# Fitting a nanobody to a Streptomyces primase/polymerase

A tryptophan on a helix is the landmark of this site on a bifunctional DNA primase/polymerase from an unclassified Streptomyces. Near it lie a histidine, strands bearing a leucine and a tyrosine, and a loop carrying aspartates.

Target sequence: MPTTEAARTWLAKADPDREHARTWFANAGVALLPVGRIWDAVRIDGQLATRILQAGIDGPVIQDHGSYYYLVPLGTATTWTVAGTACLGDSCYIAVPTPSRISGQAVHWMQPPDGSGALVDPARLAELTDTYRAEVGPC

Starting nanobody (VHH): QVQLQESGGGLVQPGGSLRLSCAASGTIPSNHLLGWYRQAPGKERELVASIYGDYLAIYAESVEGRFTISRDNVKNTLYLQMNSLKPEDTAMYYCRDDTTLSWGQGTQVTVSS

The predicted pose of the binder on its target:
């Protein structure tokens, strides 16, 4: 409960209306949150993303219907150049599940946030992506 | 300031369908989050559905599988298709631009035998 509440509170900071985000989490288990306000997101699809997770990368990762969103530090999108991926910044929204939703067929956390603000390291993510892209073939 | 106006409410029997529309007086930017809300007498306003663009939609658990939110960016119109209506869906329904926090006027939906 404390870690889940801390994570929910931290995620709600992305919404200009924080009560709105908390209400969506409570009533739907998911909120549409803007990227580029407190974190950016790297989208990696399919087997490449799951292989990276198997390698043990730390930080919050969302699965949404076969696309995986790695939450990375704000500003990463301005310098991200890794082939086969996209880094989302300002002017985008993504579906973000409530922190306790860690399984299911829709939107859920592969690795939930703990409320500390810890994010995926972009240098480590880029390294793993480049390493495993040849193994899983073209995306 | 873009103004929002709902229509399409009415009286319908349980199990019936209605389609609500929310017309905007001007262009709503494509990066705005739009939503439907409802309020029954004596209750707090609650979330129903939200949409980003014309494809990324989420729903309150109480309506998922029965309601569909959609957006026509050419007509600047937000829709809510309501199927399998139940008496507990009776409420005043509002559209809102969640990015600007701008509300529509509301349209009444009454589900009664």
């Amino acid at each position: 409960m404390p870690t889940t509440e801390a994570a929910r509170t931290w995620l709600a900071k992305a919404d200009p209306d924080r009560e709105h985000a908390r209400t969506w989490f409570a009533n739907a288990g998911v909120a549409l949150l803007p990227v580029g306000r407190i974190w950016d997101a790297v989208r990696i699809d399919g087997q490449l993303a799951t292989r990276i997770l198997q390698a043990g990368i730390d930080g919050p990762v969302i699965q949404d219907h076969g696309s995986y969103y790695y939450l990375v530090p704000l500003g990463t999108a301005t310098t991200w150049t890794v082939a086969g991926t996209a880094c989302l910044g300002d002017s985008c929204y993504i579906a973000v599940p409530t922190p306790s939703r860690i399984s299911g067929q829709a939107v859920h956390w592969m690795q939930p946030p703990d409320g500390s603000g810890a994010l995926v390291d972009p240098a480590r993510l880029a390294e793993l992506t480049d390493t495993y892209r040849a193994e899983v073939g073209p995306c | 300031q873009v103004q929002l106006q709902e229509s399409g409410g009415g009286l319908v029997q349980p199990g019936g369908s209605l389609r609500l529309s929310c017309a905007a007086s001007g262009t709503i930017p494509s990066n705005h989050l739009l939503g439907w809300y409802r309020q029954a007498p004596g209750k707090e306003r609650e979330l129903v559905a939200s949409i980003y663009g014309d494809y990324l939609a989420i729903y309150a658990e109480s309506v998922e599988g029965r309601f569909t939110i959609s957006r026509d960016n050419v007509k600047n119109t937000l829709y809510l298709q309501m199927n399998s209506l139940k008496p507990e869906d009776t409420a005043m329904y509002y559209c809102r631009d969640d990015t600007t926090l701008s509300w529509g006027q509301g349209t009444q939906v009454t589900v009664s035998s």

Residues are numbered sequentially along each chain, without an antibody numbering scheme. Every structure and outcome here reflects how a computer model sees the interface, and none comes from an experiment.

At the start, the binder's CDR1 and CDR2 cover the target's strands and Trp24, CDR3 reaches Asp17, His20 and Tyr93, and framework residues meet the helix. Each variant is made from the best design so far, called the template, and is compared with it.

## CDR2 and the edges of the site

What does Y59M, in CDR2, do to the prediction?

Result: The variant ranks about the same, and the starting design remains the template. Binder Tyr59 only grazes target Trp24 and Ala28, and methionine does likewise, which suggests that little depends on this peripheral ring.

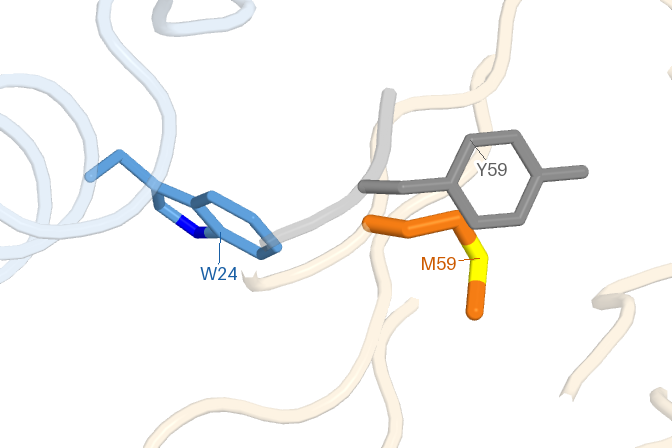
Y59M is shown beside target Trp24, with the old side chain in gray, the new one in orange and the target in blue. Here and below, any dashes link polar atoms that lie close in one sampled model; some don't hold up in repeat predictions, and the text doesn't count them.

How do I51M and Y52N in CDR2 fare together with L101I in CDR3?

Result: Predicted binding is far weaker. In the template, binder Tyr52 hydrogen-bonds to the backbone of target Ser91 and rests against Cys92 and Tyr93, while binder Ile51 and Leu101 brush target Leu32 and Asp17, respectively. The variant cannot be placed reliably on the target, and no single substitution can be blamed.

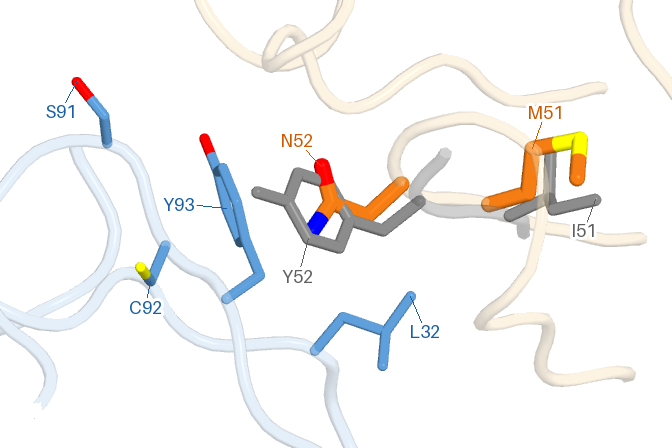
Y52N and I51M appear with target Leu32, Ser91, Cys92 and Tyr93.

What happens with Y52S alone?

Result: It comes out ahead in the prediction and becomes the template. Serine keeps the contact with target Tyr93 but gives up those with Ser91 and Cys92. Elsewhere, binder Leu56 gains target Ala95, and binder Glu61 loses its backbone hydrogen bond with target Asn27. Removing the bulky ring may let CDR2 settle more closely against the strand.

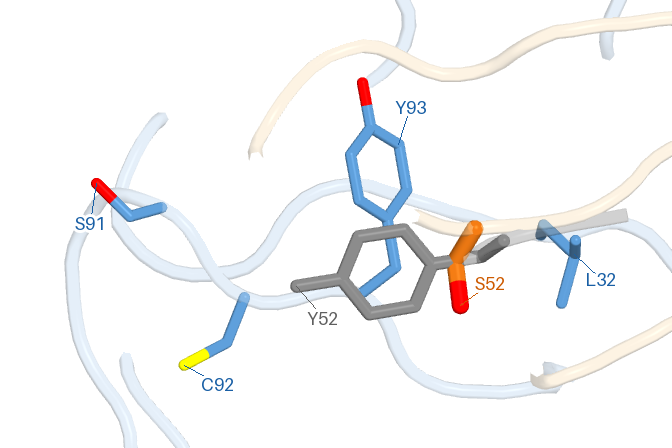
Y52S is shown with target Leu32, Ser91, Cys92 and Tyr93.

## CDR1 and CDR2 around target Leu32 and Tyr93

How does L33M, in CDR1, compare with the template, which now carries Ser52?

Result: It ranks far worse. Binder Leu33 lies against target Leu32 and Tyr93, and so does methionine, so the contacts do not explain the drop. Leucine's compact, branched shape may fit better than a longer, more flexible chain.

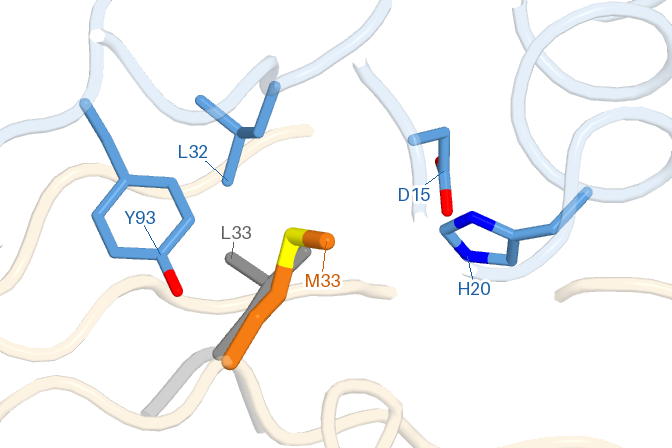
L33M is drawn among target Asp15, His20, Leu32 and Tyr93.

What follows from combining N31L in CDR1 with I51Y and L56V in CDR2?

Result: This variant is expected to be a far weaker binder. In the template, binder Asn31 meets target Ser91, binder Ile51 skims target Leu32, and binder Leu56 nestles against target Leu32, Ile94 and Ala95. No dependable arrangement emerges for the variant. Valine may be too short for that hydrophobic patch, but its effect is not isolated.

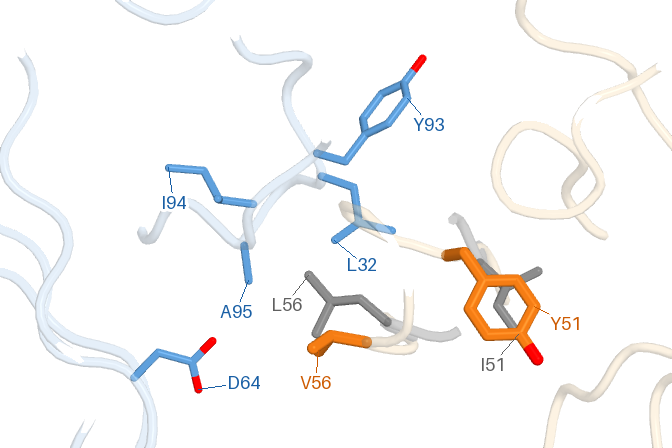
L56V and I51Y are laid onto the template's pose near target Leu32, Tyr93, Ile94 and Ala95.

Where does S50L, in CDR2, rank?

Result: It is roughly level with the template and is not carried forward. Binder Ser50 touches target Trp24, and leucine reaches Leu32 as well. Binder Leu47 gains target Asn27, and binder Glu61 forms a salt bridge with target Arg101. However, the binder loses Asn31's contact with target Ser91, Tyr37's hydrogen bond to target His20 and Arg96's salt bridge with target Asp17. The gains and losses plausibly cancel.

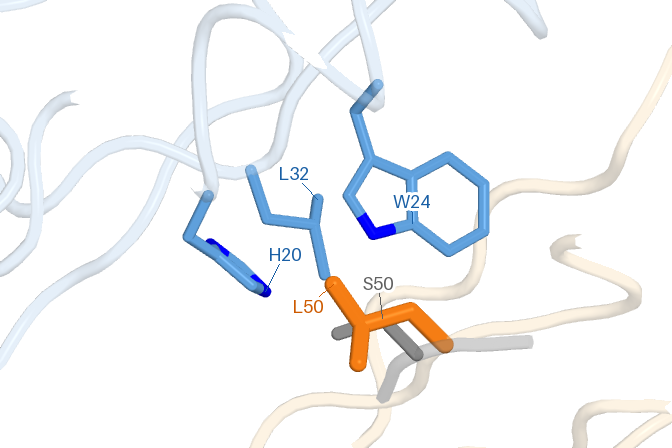
S50L appears beside target His20, Trp24 and Leu32.

What is the effect of N31T in CDR1?

Result: Predicted binding is essentially unchanged, so the template keeps Asn31. Threonine preserves the contact with target Ser91 and adds a backbone hydrogen bond to target Tyr93. A new hydrogen bond need not be a net gain, since its partners often give up bonds to water.

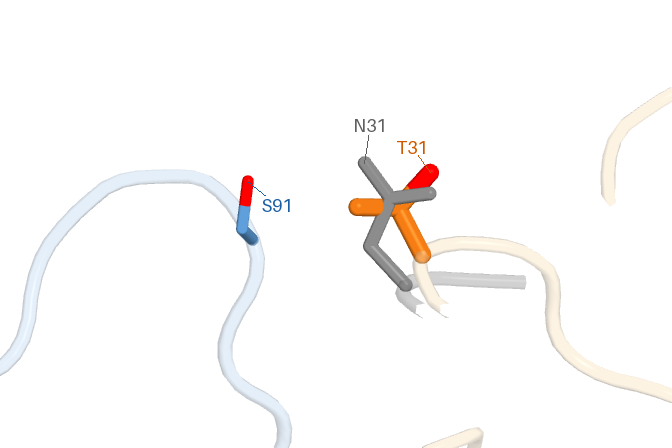
N31T is shown next to target Ser91.

How does the prediction respond to L33F?

Result: The variant falls far behind. Whereas binder Leu33 sits against target Leu32 and Tyr93, the phenylalanine version has no trustworthy placement. The rigid ring may be hard to accommodate there, although it is hydrophobic too.

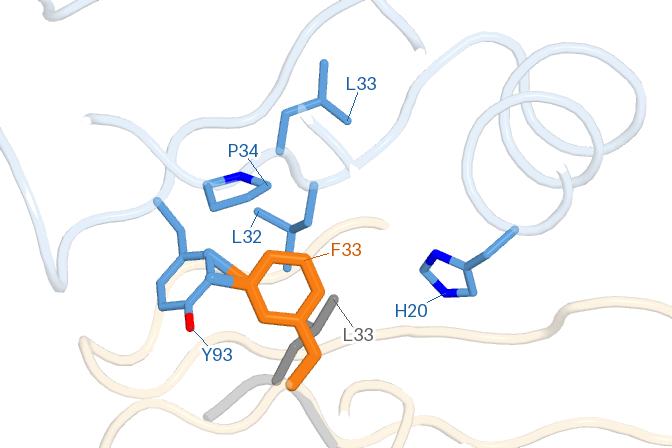
The binder's L33F is drawn with the target's His20, Leu32, Leu33, Pro34 and Tyr93.

## CDR2 on the hydrophobic strands

What do L56K and I58D in CDR2 do alongside D98S in CDR3?

Result: The variant is predicted to bind far more weakly. In the template, binder Leu56 covers target Leu32, Ile94 and Ala95, binder Ile58 covers target Trp24, Val30, Ala31 and Leu32, and binder Asp98 hydrogen-bonds to target His20. The variant's position on the target is uncertain. Burying charges on a nonpolar surface is a likely cost, though the substitutions cannot be judged separately.

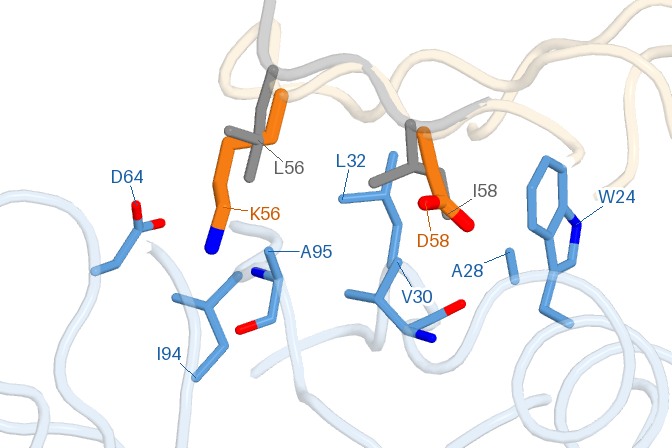
I58D and L56K are laid onto the template's pose beside target Trp24, Val30, Leu32, Ile94 and Ala95.

How does I58M fare by itself?

Result: It ranks far worse than the template. Methionine retains isoleucine's contacts with target Trp24, Val30 and Leu32 but loses Ala31. Isoleucine branches close to the backbone and may fill a space against the strand that an unbranched chain leaves open.

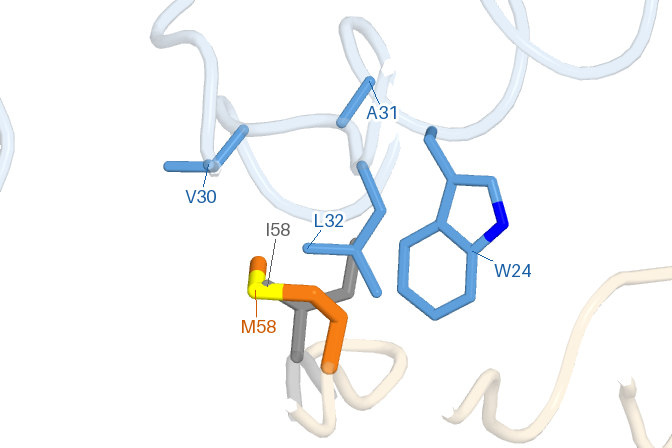
I58M is shown with target Trp24, Val30, Ala31 and Leu32.

And what of L56F?

Result: Predicted binding is much weaker. Binder Leu56 spans target Leu32, Ile94 and Ala95, whereas phenylalanine keeps only Leu32. The larger side chain reaches less of the patch, perhaps because a flat ring cannot tuck in where leucine does.

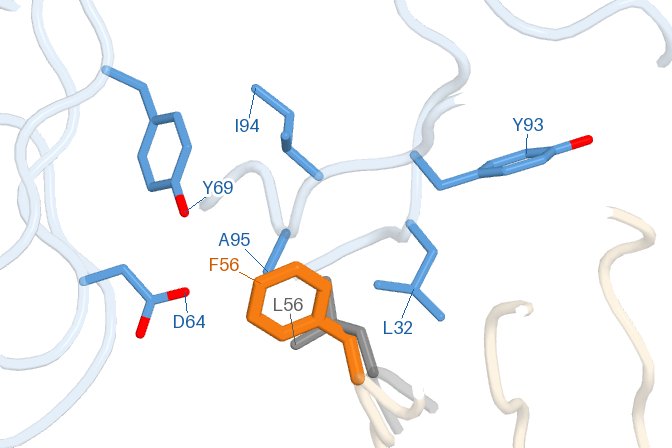
L56F appears among target Leu32, Asp64, Tyr69, Tyr93, Ile94 and Ala95.

## Between the strands and the helix

What comes of P29S and L33I in CDR1, combined with G53R in CDR2?

Result: The combination comes out far behind in the prediction. Neither proline nor serine at binder position 29 has a lasting contact with the target, and Ile33 meets target Leu32 and Tyr93 as leucine does. Binder Arg53 touches target Ser91 and hydrogen-bonds to its backbone, which glycine does not. These contacts leave the decline unexplained.

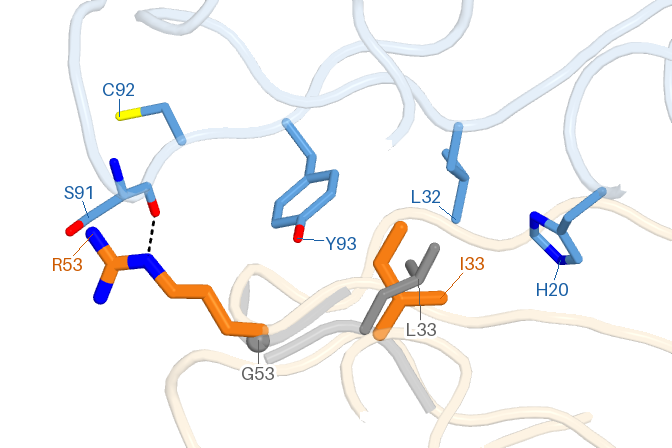
L33I and G53R are drawn with target His20, Leu32, Ser91, Cys92 and Tyr93.

How does S50Y compare with the template?

Result: It is expected to be a weaker binder. Tyrosine keeps serine's contact with target Trp24, adds His20 and Leu32, and hydrogen-bonds to the Leu32 backbone. Meanwhile, binder Asn31 loses target Ser91 and binder Ile58 loses target Ala31. Since leucine is tolerated here, the larger ring may exceed the available room and shift its neighbors.

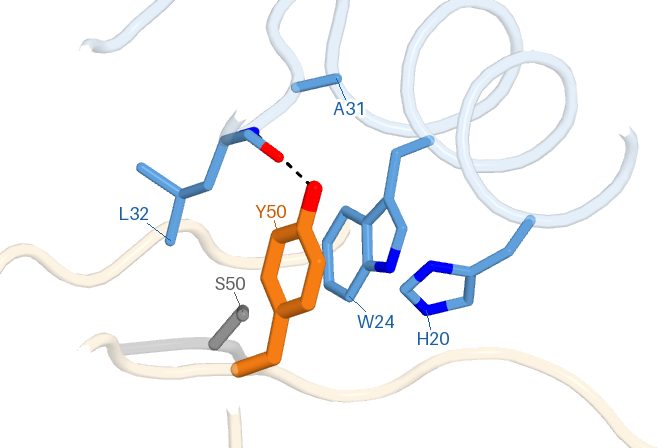
S50Y is shown beside target His20, Trp24, Ala31 and Leu32.

What happens when L33Y, S50D and L101F change all three CDRs at once?

Result: The variant ranks worse. Binder Tyr33 keeps leucine's partners, adds target Asp15 and His20, and hydrogen-bonds to the backbone of target Leu32. Binder Asp50 stays against target Trp24, hydrogen-bonds to it and to His20, and reaches Leu32. Binder Phe101 leans on target Asp17, which leucine only brushes.

Elsewhere, binder Leu47 gains target Asn27 and binder Asp54 gains target Tyr93, but the links from binder Asn31, Tyr37 and Arg96 that break with S50L break here too. The added contacts may fail to repay these losses and the burial of polar groups.

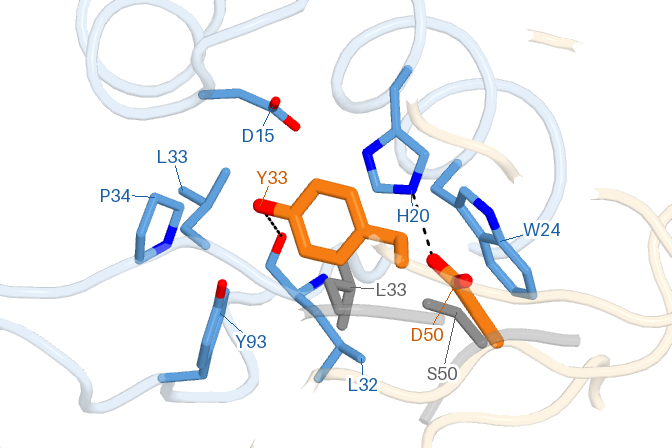
The binder's L33Y and S50D appear with target Asp15, His20, Trp24, Leu32 and Tyr93.

What does L33I do alone?

Result: Binding is predicted to be far weaker. Isoleucine touches target Leu32 and Tyr93 just as leucine does, so the contacts offer no explanation, though the position of the branch may matter. This substitution could be enough to account for the earlier decline alongside P29S and G53R.

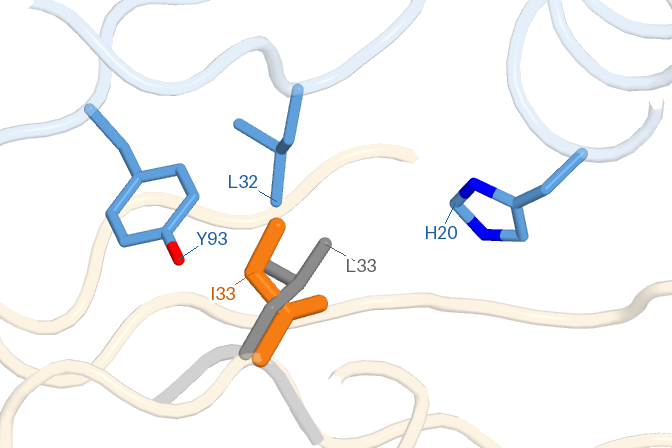
L33I is drawn with target His20, Leu32 and Tyr93.

## CDR3 and the aspartate loop

How does Y55G in CDR2 fare with D98Y and L101G in CDR3?

Result: The variant is predicted to bind far more tightly and becomes the template. Binder Asp98 touches and hydrogen-bonds to target His20. Tyrosine gives up that bond but still rests against His20, reaches target Asp15, and hydrogen-bonds to Asp15 and the backbone of Asp17. Binder position 55 has no stable contact before or after, and Gly101 drops leucine's faint contact with target Asp17.

Binder Glu61 regains its backbone hydrogen bond with target Asn27, while binder Arg96 loses its salt bridge with target Asp17. A neutral hydrogen-bond donor plausibly suits this acidic loop better than another negative charge, but no variant isolates D98Y, and the glycines may contribute.

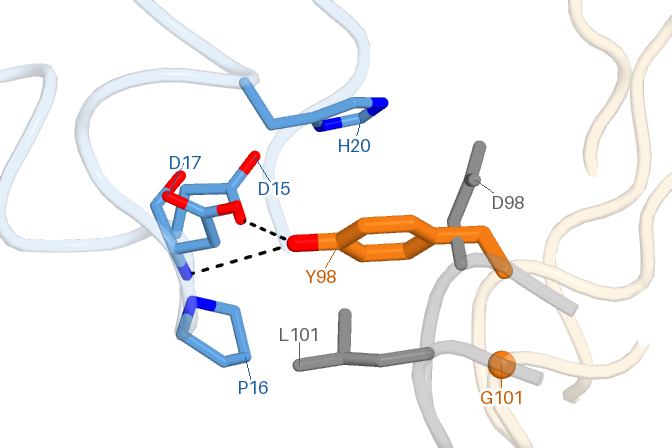
D98Y and L101G are shown with target Asp15, Pro16, Asp17 and His20.

## The whole interface

The best design overall carries Y52S, Y55G, D98Y and L101G. It ranks far better than the starting nanobody, and its interface is predicted with confidence.

Final sequence: QVQLQESGGGLVQPGGSLRLSCAASGTIPSNHLLGWYRQAPGKERELVASISGDGLAIYAESVEGRFTISRDNVKNTLYLQMNSLKPEDTAMYYCRDYTTGSWGQGTQVTVSS

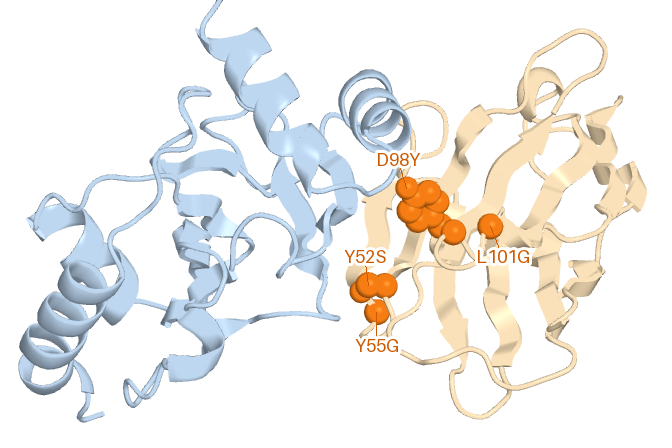
The whole final complex shows the target in pale blue and the binder in pale orange, with side chains that differ from the start as orange spheres.

The predictions favor a core of branched aliphatic side chains around target Leu32. Binder Leu33 joins it to target Tyr93, binder Leu56 extends to target Ile94 and Ala95, and binder Ile58 covers target Trp24, Val30 and Ala31. Shape appears to matter, since every single substitution tried at these positions ranks far worse despite being hydrophobic.

Around this core, the predictions favor a small serine over tyrosine at binder position 52, and accept serine or leucine at 50 and asparagine or threonine at 31. Framework Leu47 and the backbone of Glu61 hold the target's helix. Toward the acidic loop, the favored design offers the ring and hydroxyl of Tyr98, accompanied by glycines at 55 and 101.

On the binder, the predictions argue against methionine, isoleucine or aromatic rings at 33, phenylalanine at 56, methionine at 58, tyrosine at 50 and, less certainly, charges at 56 and 58. They favor preserving the fit of the core over adding contacts that disturb it.